The nanobody in these designs covers a patch of a DUF429 domain-containing protein from Accumulibacter sp., where a helix lies beside a strand and the neighboring loops. The surface mixes small and hydrophobic side chains with a few polar and charged ones. Every structure here is computed, and any effect on binding is a prediction that has not been measured.

Target: MSGELVVGIDPGLSGAIAALNREGAIVALADTPVLHVAGSRRVLSLAALSHLLRGIDPSRALLERQSARPGEGVVSSFTTGRGFGELLGVLAALGIPHDDILPQSWRRIIGLPPGSDKDASRLLAIRSWPEARQDLKLAKHHGRAEALLIAEVARRRHFIGDRVPLRVLPARLLTGNASCDMTPGNASDIRATCTAHTGCEAHGIPRCGICKPCASKADAPT

Starting nanobody: QVQLVESGGGLVQPGGSLRLSCAASGSFDKPLFMGWYRQAPGEQRESVASMNLSGRADYADSVKGRFTISRDNAKNTVALQMNSLKPEDTAVYYCHAFVWYRGRASDYWGQGTQVTVSS

The predicted pose of the binder on its target:
């Protein structure tokens, strides 16, 4: 059973697809494939999406559920529905088992506080996959971050009987709790790297999980 | 940044066997597909076999049952076991990798290894 992959999908033209293995390592991270057409419009590239998903061939896919929102324009709602339906259609045609999940549900499972700011997902993903920091450091990368977090939910659900280590720590630090005594799945023991209270204060960063001393056993990001 | 290194080609009699090998190196990315293409003189390059990350293989109809592709994802290597070779299998065989990371899709090709089947 080694080599099984799960995917998380942040739907939409600014979304992404992330694949994780059993250990939670990133195997693929791709922005939603789009075609640019006349009038600055973007549409989903179904051919590229199909090729990508055939290459990953995941055992399970988890998508963020999309629905019309109060106050959303008619064109935006239609575009959202069309893209979501196209994703479901490709997954079904490829025979990929899949489910959707409400945004509030996957955020709760991952440990993001209700109403957390719009960068919270990105910062949590950077802490959880420091090797992907360069792919997550810009605001426009929020879709990649959300796809990774959704993929972590899919990983936990798919391998639940295997007691796989958590890749994502609770987001307590994002709510102003500056304690560095959390013990994440990092083999370097983040608590040991965060026990220096002056490290968090010296950097002026309220969130321990992103400051350099709290990740002192990892090489500096390139 | 991915480099592909092929080996295992040669001359063989009809009905014989050969095993091609290819290793990919470079970045941390895992190829989504690794496989083999071939090109005979005066012909277009054609897919022979490919394998995705999960180990599912696709074969050209002309080689099904005779060729077997295998892949080691940890080492980024791919091999092609070619049995019951025919003169029409004579071609240059190219290792292929398809990578998709950071929103980029890229195809990588080896330099090719000659397979000649003749009596």
């Amino acid at each position: 059973m080694s080599g099984e992959l799960v995917v998380g999908i942040d739907p939409g033209l600014s979304g992404a697809i992330a694949a994780l293995n059993r250990e939670g390592a990133i195997v693929a991270l791709a922005d939603t494939p789009v075609l640019h057409v006349a009038g600055s419009r973007r549409v989903l590239s179904l051919a590229a999406l199909s090729h990508l998903l055939r290459g990953i061939d995941p055992s399970r896919a988890l998508l963020e559920r999309q629905s019309a929102r109060p106050g959303e324009g008619v064109v935006s709602s239609f575009t959202t529905g069309r893209g979501f339906g196209e994703l479901l259609g490709v997954l079904a045609a490829l025979g990929i088992p899949h489910d959707d999940i409400l945004p509030q549900s996957w955020r709760r499972i991952i440990g993001l506080p209700p109403g957390s700011d719009k960068d919270a997902s990105r910062l949590l993903a950077i802490r959880s996959w420091p090797e992907a920091r360069q792919d997550l450091k810009l605001a426009k990368h929020h879709g990649r971050a959300e796809a990774l977090l959704i993929a972590e939910v899919a990983r936990r659900r798919h391998f639940i009987g295997d007691r796989v280590p958590l890749r994502v720590l609770p987001a307590r630090l994002l709510t102003g709790n500056a304690s560095c005594d959390m013990t994440p799945g990092n083999a370097s023991d983040i608590r040991a790297t965060c026990t220096a209270h002056t490290g968090c204060e010296a950097h002026g960063i309220p969130r321990c999980g992103i400051c350099k001393p709290c990740a002192s056993k990892a090489d500096a990001p390139t | 940044q991915v480099q592909l290194v092929e080996s295992g080609g040669g001359l063989v009699q009809p009905g014989g066997s050969l095993r091609l090998s290819c290793a990919a190196s470079g970045s941390f990315d895992k190829p989504l597909f690794m496989g083999w293409y071939r090109q005979a003189p005066g012909e277009q390059r054609e897919s022979v076999a490919s394998m995705n990350l999960s180990g599912r293989a696709d074969y050209a109809d002309s080689v099904k049952g005779r060729f077997t592709i295998s892949r080691d994802n940890a080492k980024n290597t791919v091999a092609l076991q070619m049995n019951s070779l025919k003169p029409e299998d004579t071609a240059v065989y190219y290792c292929h990798a398809f990578v998709w990371y950071r929103g980029r899709a890229s195809d990588y090709w080896g330099q090719g290894t000659q397979v000649t089947v003749s009596s």

Residues are numbered sequentially along each chain, without an antibody numbering scheme. Every change is made in the nanobody, on the best design so far, called the incumbent.

## Design 1

What happens when arginine 56, in CDR2, is changed to serine? The change is predicted to be harmless. Serine barely reaches the target's Asp57, so the salt bridge goes, as does the hydrogen bond from the binder's Asn52 to that aspartate. These bonds appear dispensable here, but nothing is gained and Arg56 stays.

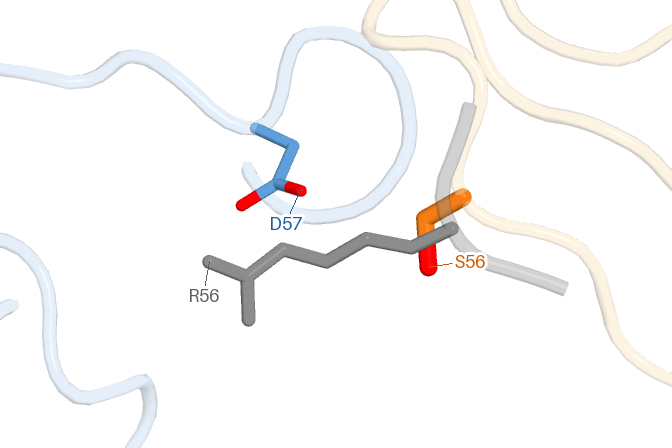
Arginine 56 to serine beside the target's Asp57, with the old side chain gray, the new one orange and target residues blue. Dashes in these pictures mark polar contacts in a single prediction; the text counts only contacts that most of the models share.

## Design 2

How does lysine 30 to methionine, in CDR1, fare? The calculation favors it. Lysine only grazes the target's Val27, whereas methionine packs against it, plausibly because an uncharged chain suits a hydrophobic neighbor. The pose shifts, and the binder's Arg102 gains packing with the target's Leu29 and a backbone hydrogen bond with its Asp31. This design becomes the incumbent.

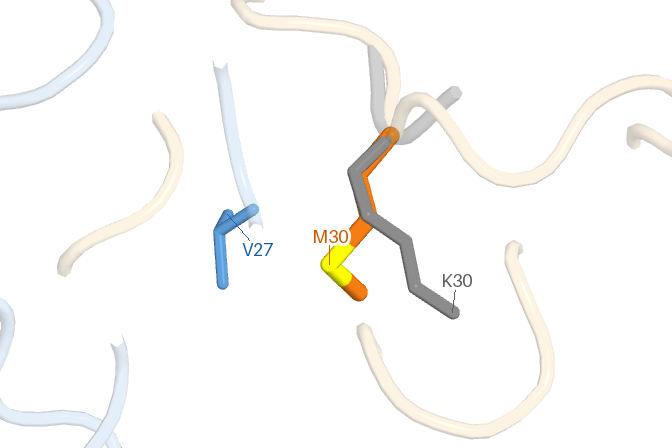
Lysine 30 to methionine near the target's Val27, with the old binder laid onto the new pose.

## Design 3

What follows from changing tryptophan 100, in CDR3, to phenylalanine? The design is less likely to bind, by the model. Tryptophan spans the target's Ala30, Pro33, Ala48 and Leu52, but phenylalanine keeps only Ala30 and Leu52, and the pose moves. The smaller ring probably underfills this hydrophobic site, and Trp100 is retained.

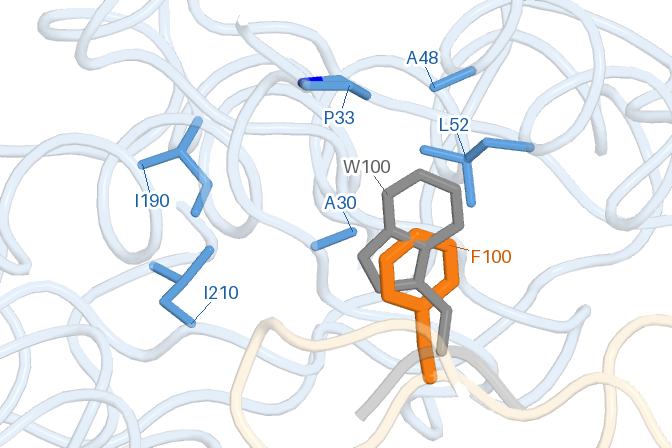
Tryptophan 100 to phenylalanine, with the target's Ala30, Pro33, Ala48 and Leu52.

## Design 4

What about phenylalanine 33 to tryptophan, in CDR1, together with arginine 56 to tyrosine? The calculation strongly disfavors the pair. In the incumbent, Phe33 lies against the target's His51, Arg54 and Gly55, and Arg56 pairs with its Asp57. The new design has no reliable pose, so neither change can be singled out, and both are dropped.

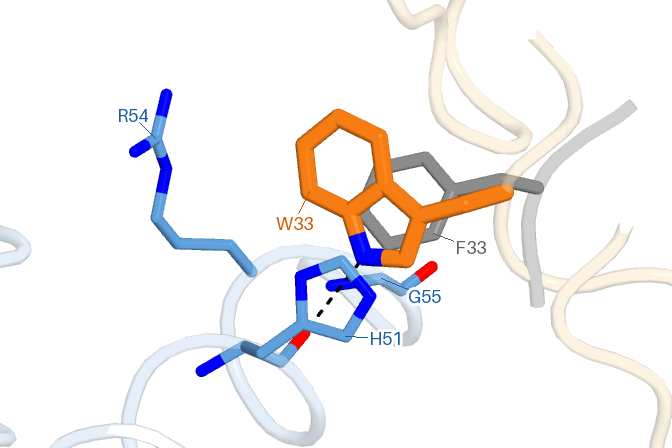
Phenylalanine 33 to tryptophan, with the target's His51, Arg54 and Gly55.

## Design 5

How does phenylalanine 33 to tyrosine do alongside glycine 103 to lysine, in CDR3? Together they are predicted to be harmless. Tyrosine packs on the target's His51 and Gly55 and hydrogen-bonds to their backbones, but loses Arg54. Lysine rests against the target's Asp31, which glycine hardly touched, while the binder's Arg102 leaves the target's Leu29. Gains and losses may cancel, and the incumbent stands.

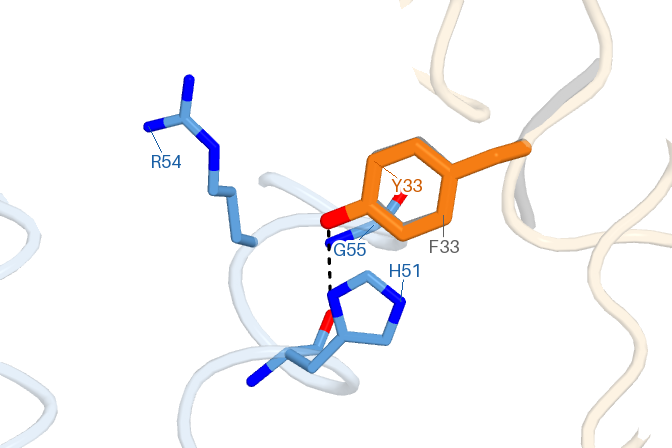
Phenylalanine 33 to tyrosine, with the target's His51, Arg54 and Gly55.

## Design 6

What does arginine 102 to tyrosine, in CDR3, do? It is predicted to be harmful. In a shifted pose, tyrosine still packs on the target's Leu29 and Asp135 and bonds to the backbone of its strand. However, the salt bridge to Asp135 and the contact with the target's Arg144 disappear. The lost charge may be the cost, and Arg102 stays.

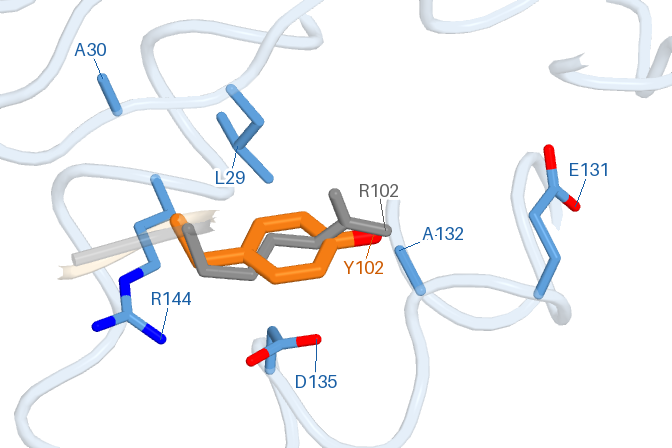
Arginine 102 to tyrosine near the target's Leu29, Asp135 and Arg144, with the old binder laid onto the new pose.

## Design 7

What comes of leucine 53 to phenylalanine, in CDR2, with phenylalanine 98 to lysine, in CDR3? By the model, this design is more likely to bind. Phe53 keeps leucine's contacts with the target's Leu5, Val27 and Gly55, loses Ile56 and adds a backbone hydrogen bond to Ser2. Lys98 packs on the target's His51, as phenylalanine did.

As the pose shifts, the binder's Leu32 and Ala105 reach His51, its Phe33 leaves that residue, and its Arg102 lets go of the target's Leu29 and Asp31. This comparison cannot divide the credit, and both changes enter the incumbent.

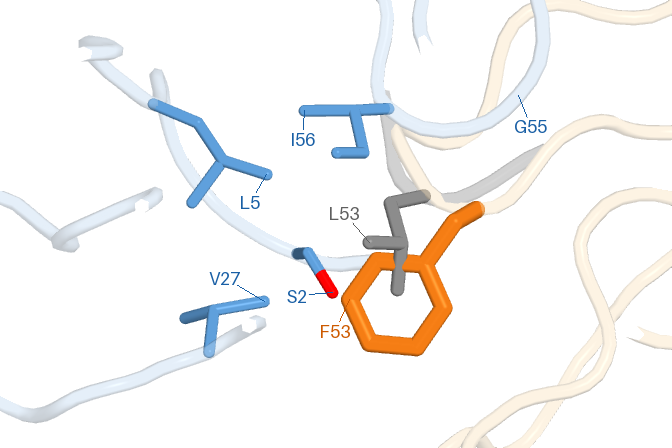
Leucine 53 to phenylalanine, with the target's Ser2, Leu5, Val27, Gly55 and Ile56.

## Design 8

What if phenylalanine 33 goes to valine and alanine 105, in CDR3, to serine? The combination is predicted to be very harmful. Serine keeps alanine's packing on the target's His51 and adds a hydrogen bond, but valine holds neither of phenylalanine's partners, the target's Arg54 and Gly55. The short valine is the likelier cause, though it is not tested alone. Neither change is kept.

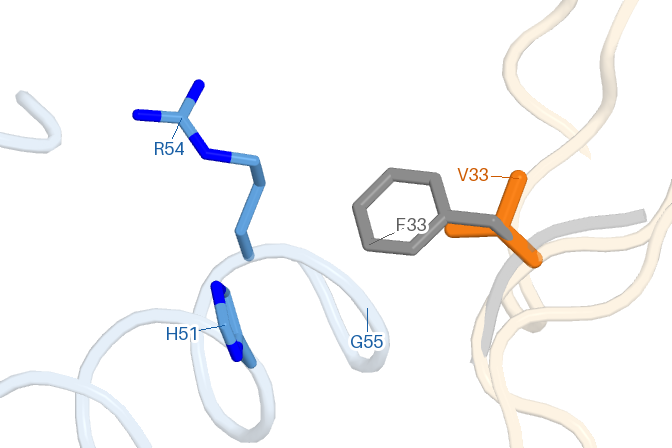
Phenylalanine 33 to valine, with the target's His51, Arg54 and Gly55.

## Design 9

What is the effect of changing lysine 98 back to phenylalanine? The calculation disfavors it. Both side chains pack on the target's His51, so that contact does not explain the result, although the binder adopts a different pose. This isolates Lys98 as a contributor in the incumbent, where it remains.

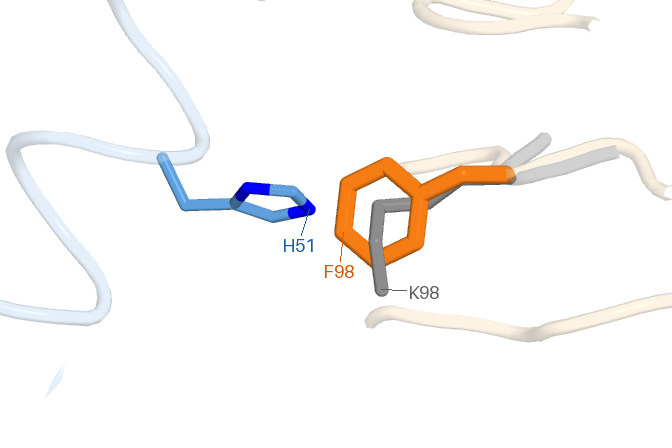
Lysine 98 to phenylalanine beside the target's His51, with the old binder laid onto the new pose.

## Design 10

How does the model treat leucine 32 to asparagine, in CDR1? It finds the design far less likely to bind. Leucine sits against His51, Leu52 and Gly55 on the target's helix, and with asparagine no dependable pose emerges. A polar amide of similar size seems a poor substitute for hydrophobic packing, so Leu32 stays.

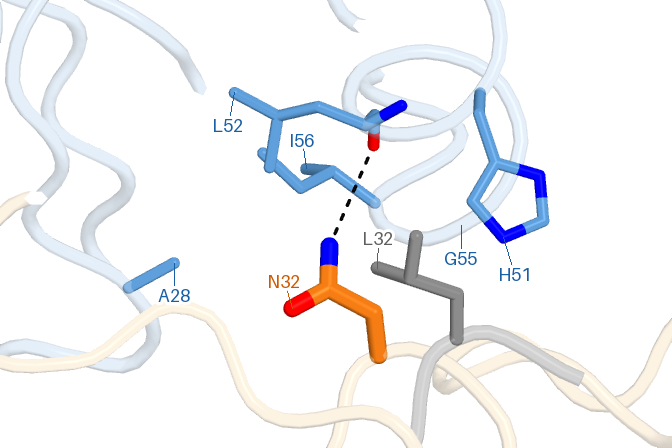
Leucine 32 to asparagine, with the target's His51, Leu52 and Gly55.

## Design 11

And arginine 56 to isoleucine? This is strongly disfavored by the calculation. Both the salt bridge and the binder's Asn52 hydrogen bond to the target's Asp57 vanish. The pose also shifts, taking the binder's Leu32 off the target's His51 and Leu52. Serine lost the same two bonds harmlessly in an earlier incumbent, so the trouble may lie in the branched, hydrophobic side chain or the changed background. Arg56 is kept.

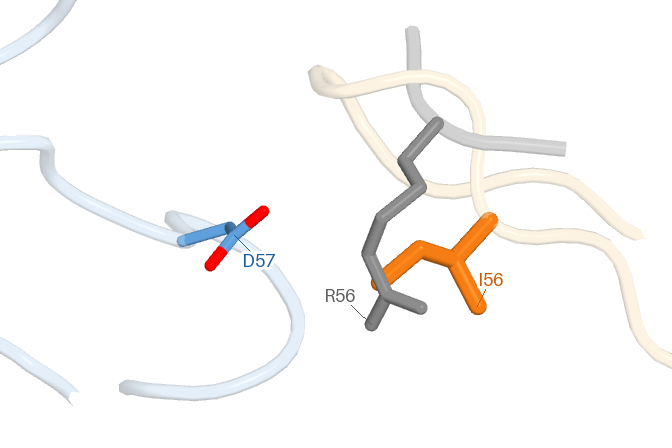
Arginine 56 to isoleucine beside the target's Asp57.

## Design 12

Where does phenylalanine 53 to serine lead? The model rates binding as much less likely. Serine keeps the backbone hydrogen bond to the target's Gly55 and adds another, but gives up the packing on Leu5 and Val27 and the bond to Ser2. Hydrophobic bulk appears to matter more than the new bond, and the incumbent holds.

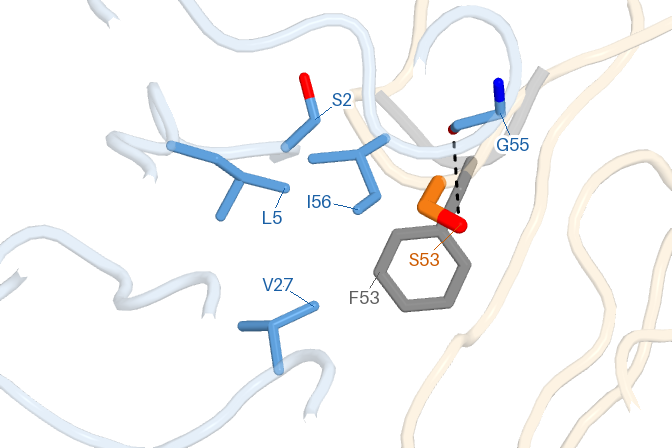
Phenylalanine 53 to serine, with the target's Ser2, Leu5, Val27 and Gly55.

## Design 13

What does phenylalanine 33 to arginine bring? It is predicted to do great harm. The ring's packing on the target's Arg54 and Gly55 is lost, and arginine finds no lasting contact. A flexible, positive chain probably sits poorly near Arg54, and the change is discarded.

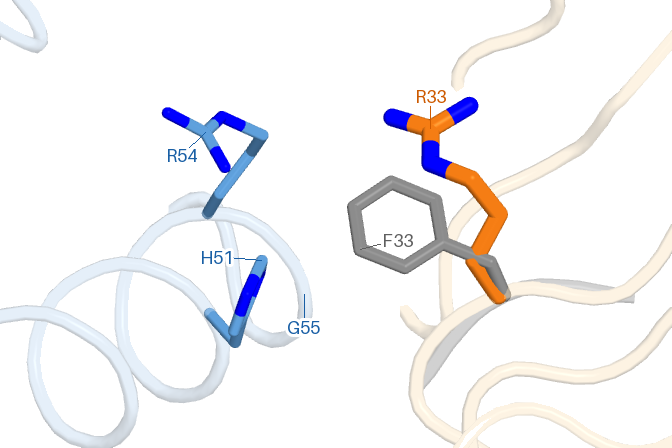
Phenylalanine 33 to arginine, with the target's His51, Arg54 and Gly55.

## Design 14

How about phenylalanine 33 to aspartate? The calculation disfavors it, though less severely than arginine. Aspartate only brushes the target's Gly55 and forms no salt bridge with its Arg54. With either charge doing poorly, the ring's flat packing surface looks important, and Phe33 remains.

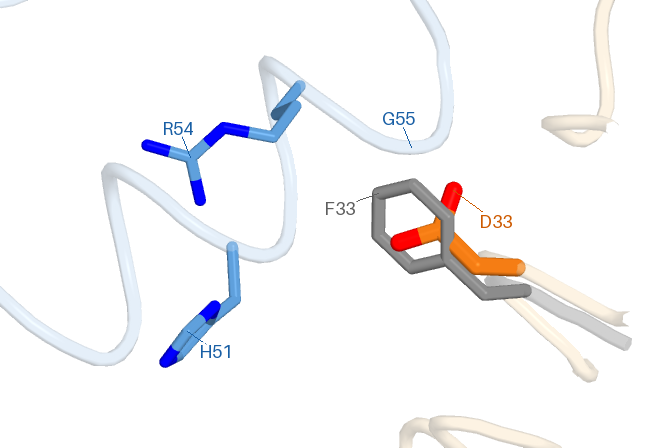
Phenylalanine 33 to aspartate, with the target's His51, Arg54 and Gly55.

## Design 15

What results from lysine 98 to glycine with alanine 105 to proline? The pair is predicted to be highly harmful. Both original residues pack on the target's His51, but neither replacement holds a contact, and the pose differs. Glycine loosens a backbone and proline constrains it, so either could reshape CDR3. Both are rejected.

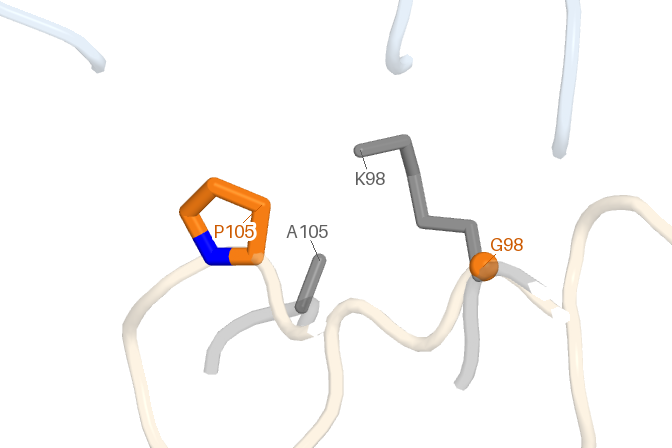
Lysine 98 to glycine and alanine 105 to proline, with the old binder laid onto the new pose.

## Design 16

What happens when phenylalanine 53 is changed back to leucine? The change is predicted to be helpful. Leucine keeps the packing on the target's Val27 and the backbone bond to its Gly55, and trades Ser2 and Leu5 for packing on Gly55 and Ile56. The binder's Ser54 takes over Leu5, while its Leu32 loses the target's Gly55 and its Asn52 loses a bond to the target's Arg54 backbone. Leucine may simply fit better, which suggests that Lys98 drove the gain in design 7. This becomes the incumbent.

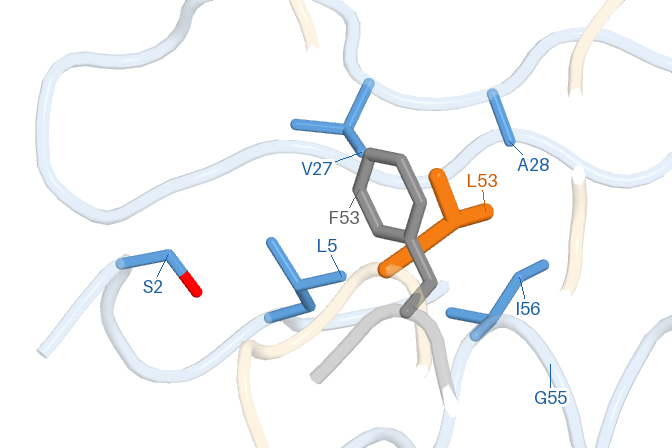
Phenylalanine 53 to leucine, with the target's Ser2, Leu5, Val27, Gly55 and Ile56.

## What the target wants

Design 16 is the best overall. It differs from the start only by lysine 30 to methionine and phenylalanine 98 to lysine, yet it is far more likely to bind, by the model, and its interface is predicted with confidence.

Final nanobody: QVQLVESGGGLVQPGGSLRLSCAASGSFDMPLFMGWYRQAPGEQRESVASMNLSGRADYADSVKGRFTISRDNAKNTVALQMNSLKPEDTAVYYCHAKVWYRGRASDYWGQGTQVTVSS

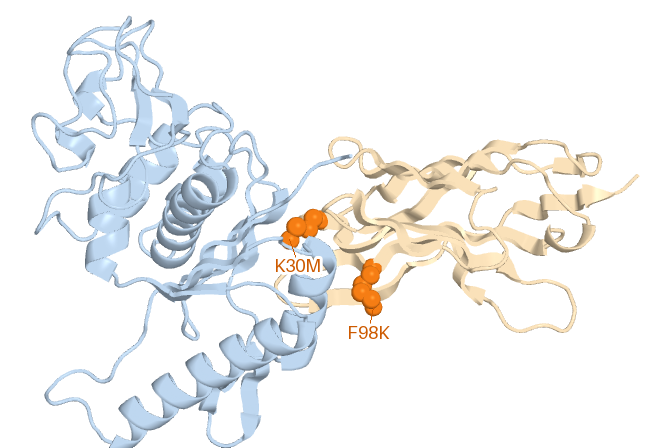
The final complex, with the target pale blue, the binder pale orange and side chains that differ from the start as orange spheres.

The predictions favor hydrophobic cover across the target's helix and strand. The binder's Leu32 lies on the target's His51 and Leu52, Leu53 on its Val27, Gly55 and Ile56, and Met30, in the final pose, on its Ala28. Tryptophan's broad ring at binder position 100 spans the target's Ala30, Pro33, Ala48 and Leu52. Position 33 prefers phenylalanine against the target's Arg54 and Gly55, with tyrosine tolerated in one pairing.

Around this core, the calculation favors lysine over phenylalanine at binder position 98, which joins Ala105 on the target's His51. The binder's Asn52, Ser54 and Arg56 supply polar partners for the target's Asp57. Arginine is also preferred to tyrosine at position 102, although it is not among the final contacts.

The predictions argue against small polar replacements at binder positions 32 and 53, a charge at 33, a smaller ring at 100, isoleucine at 56, and glycine at 98 combined with proline at 105.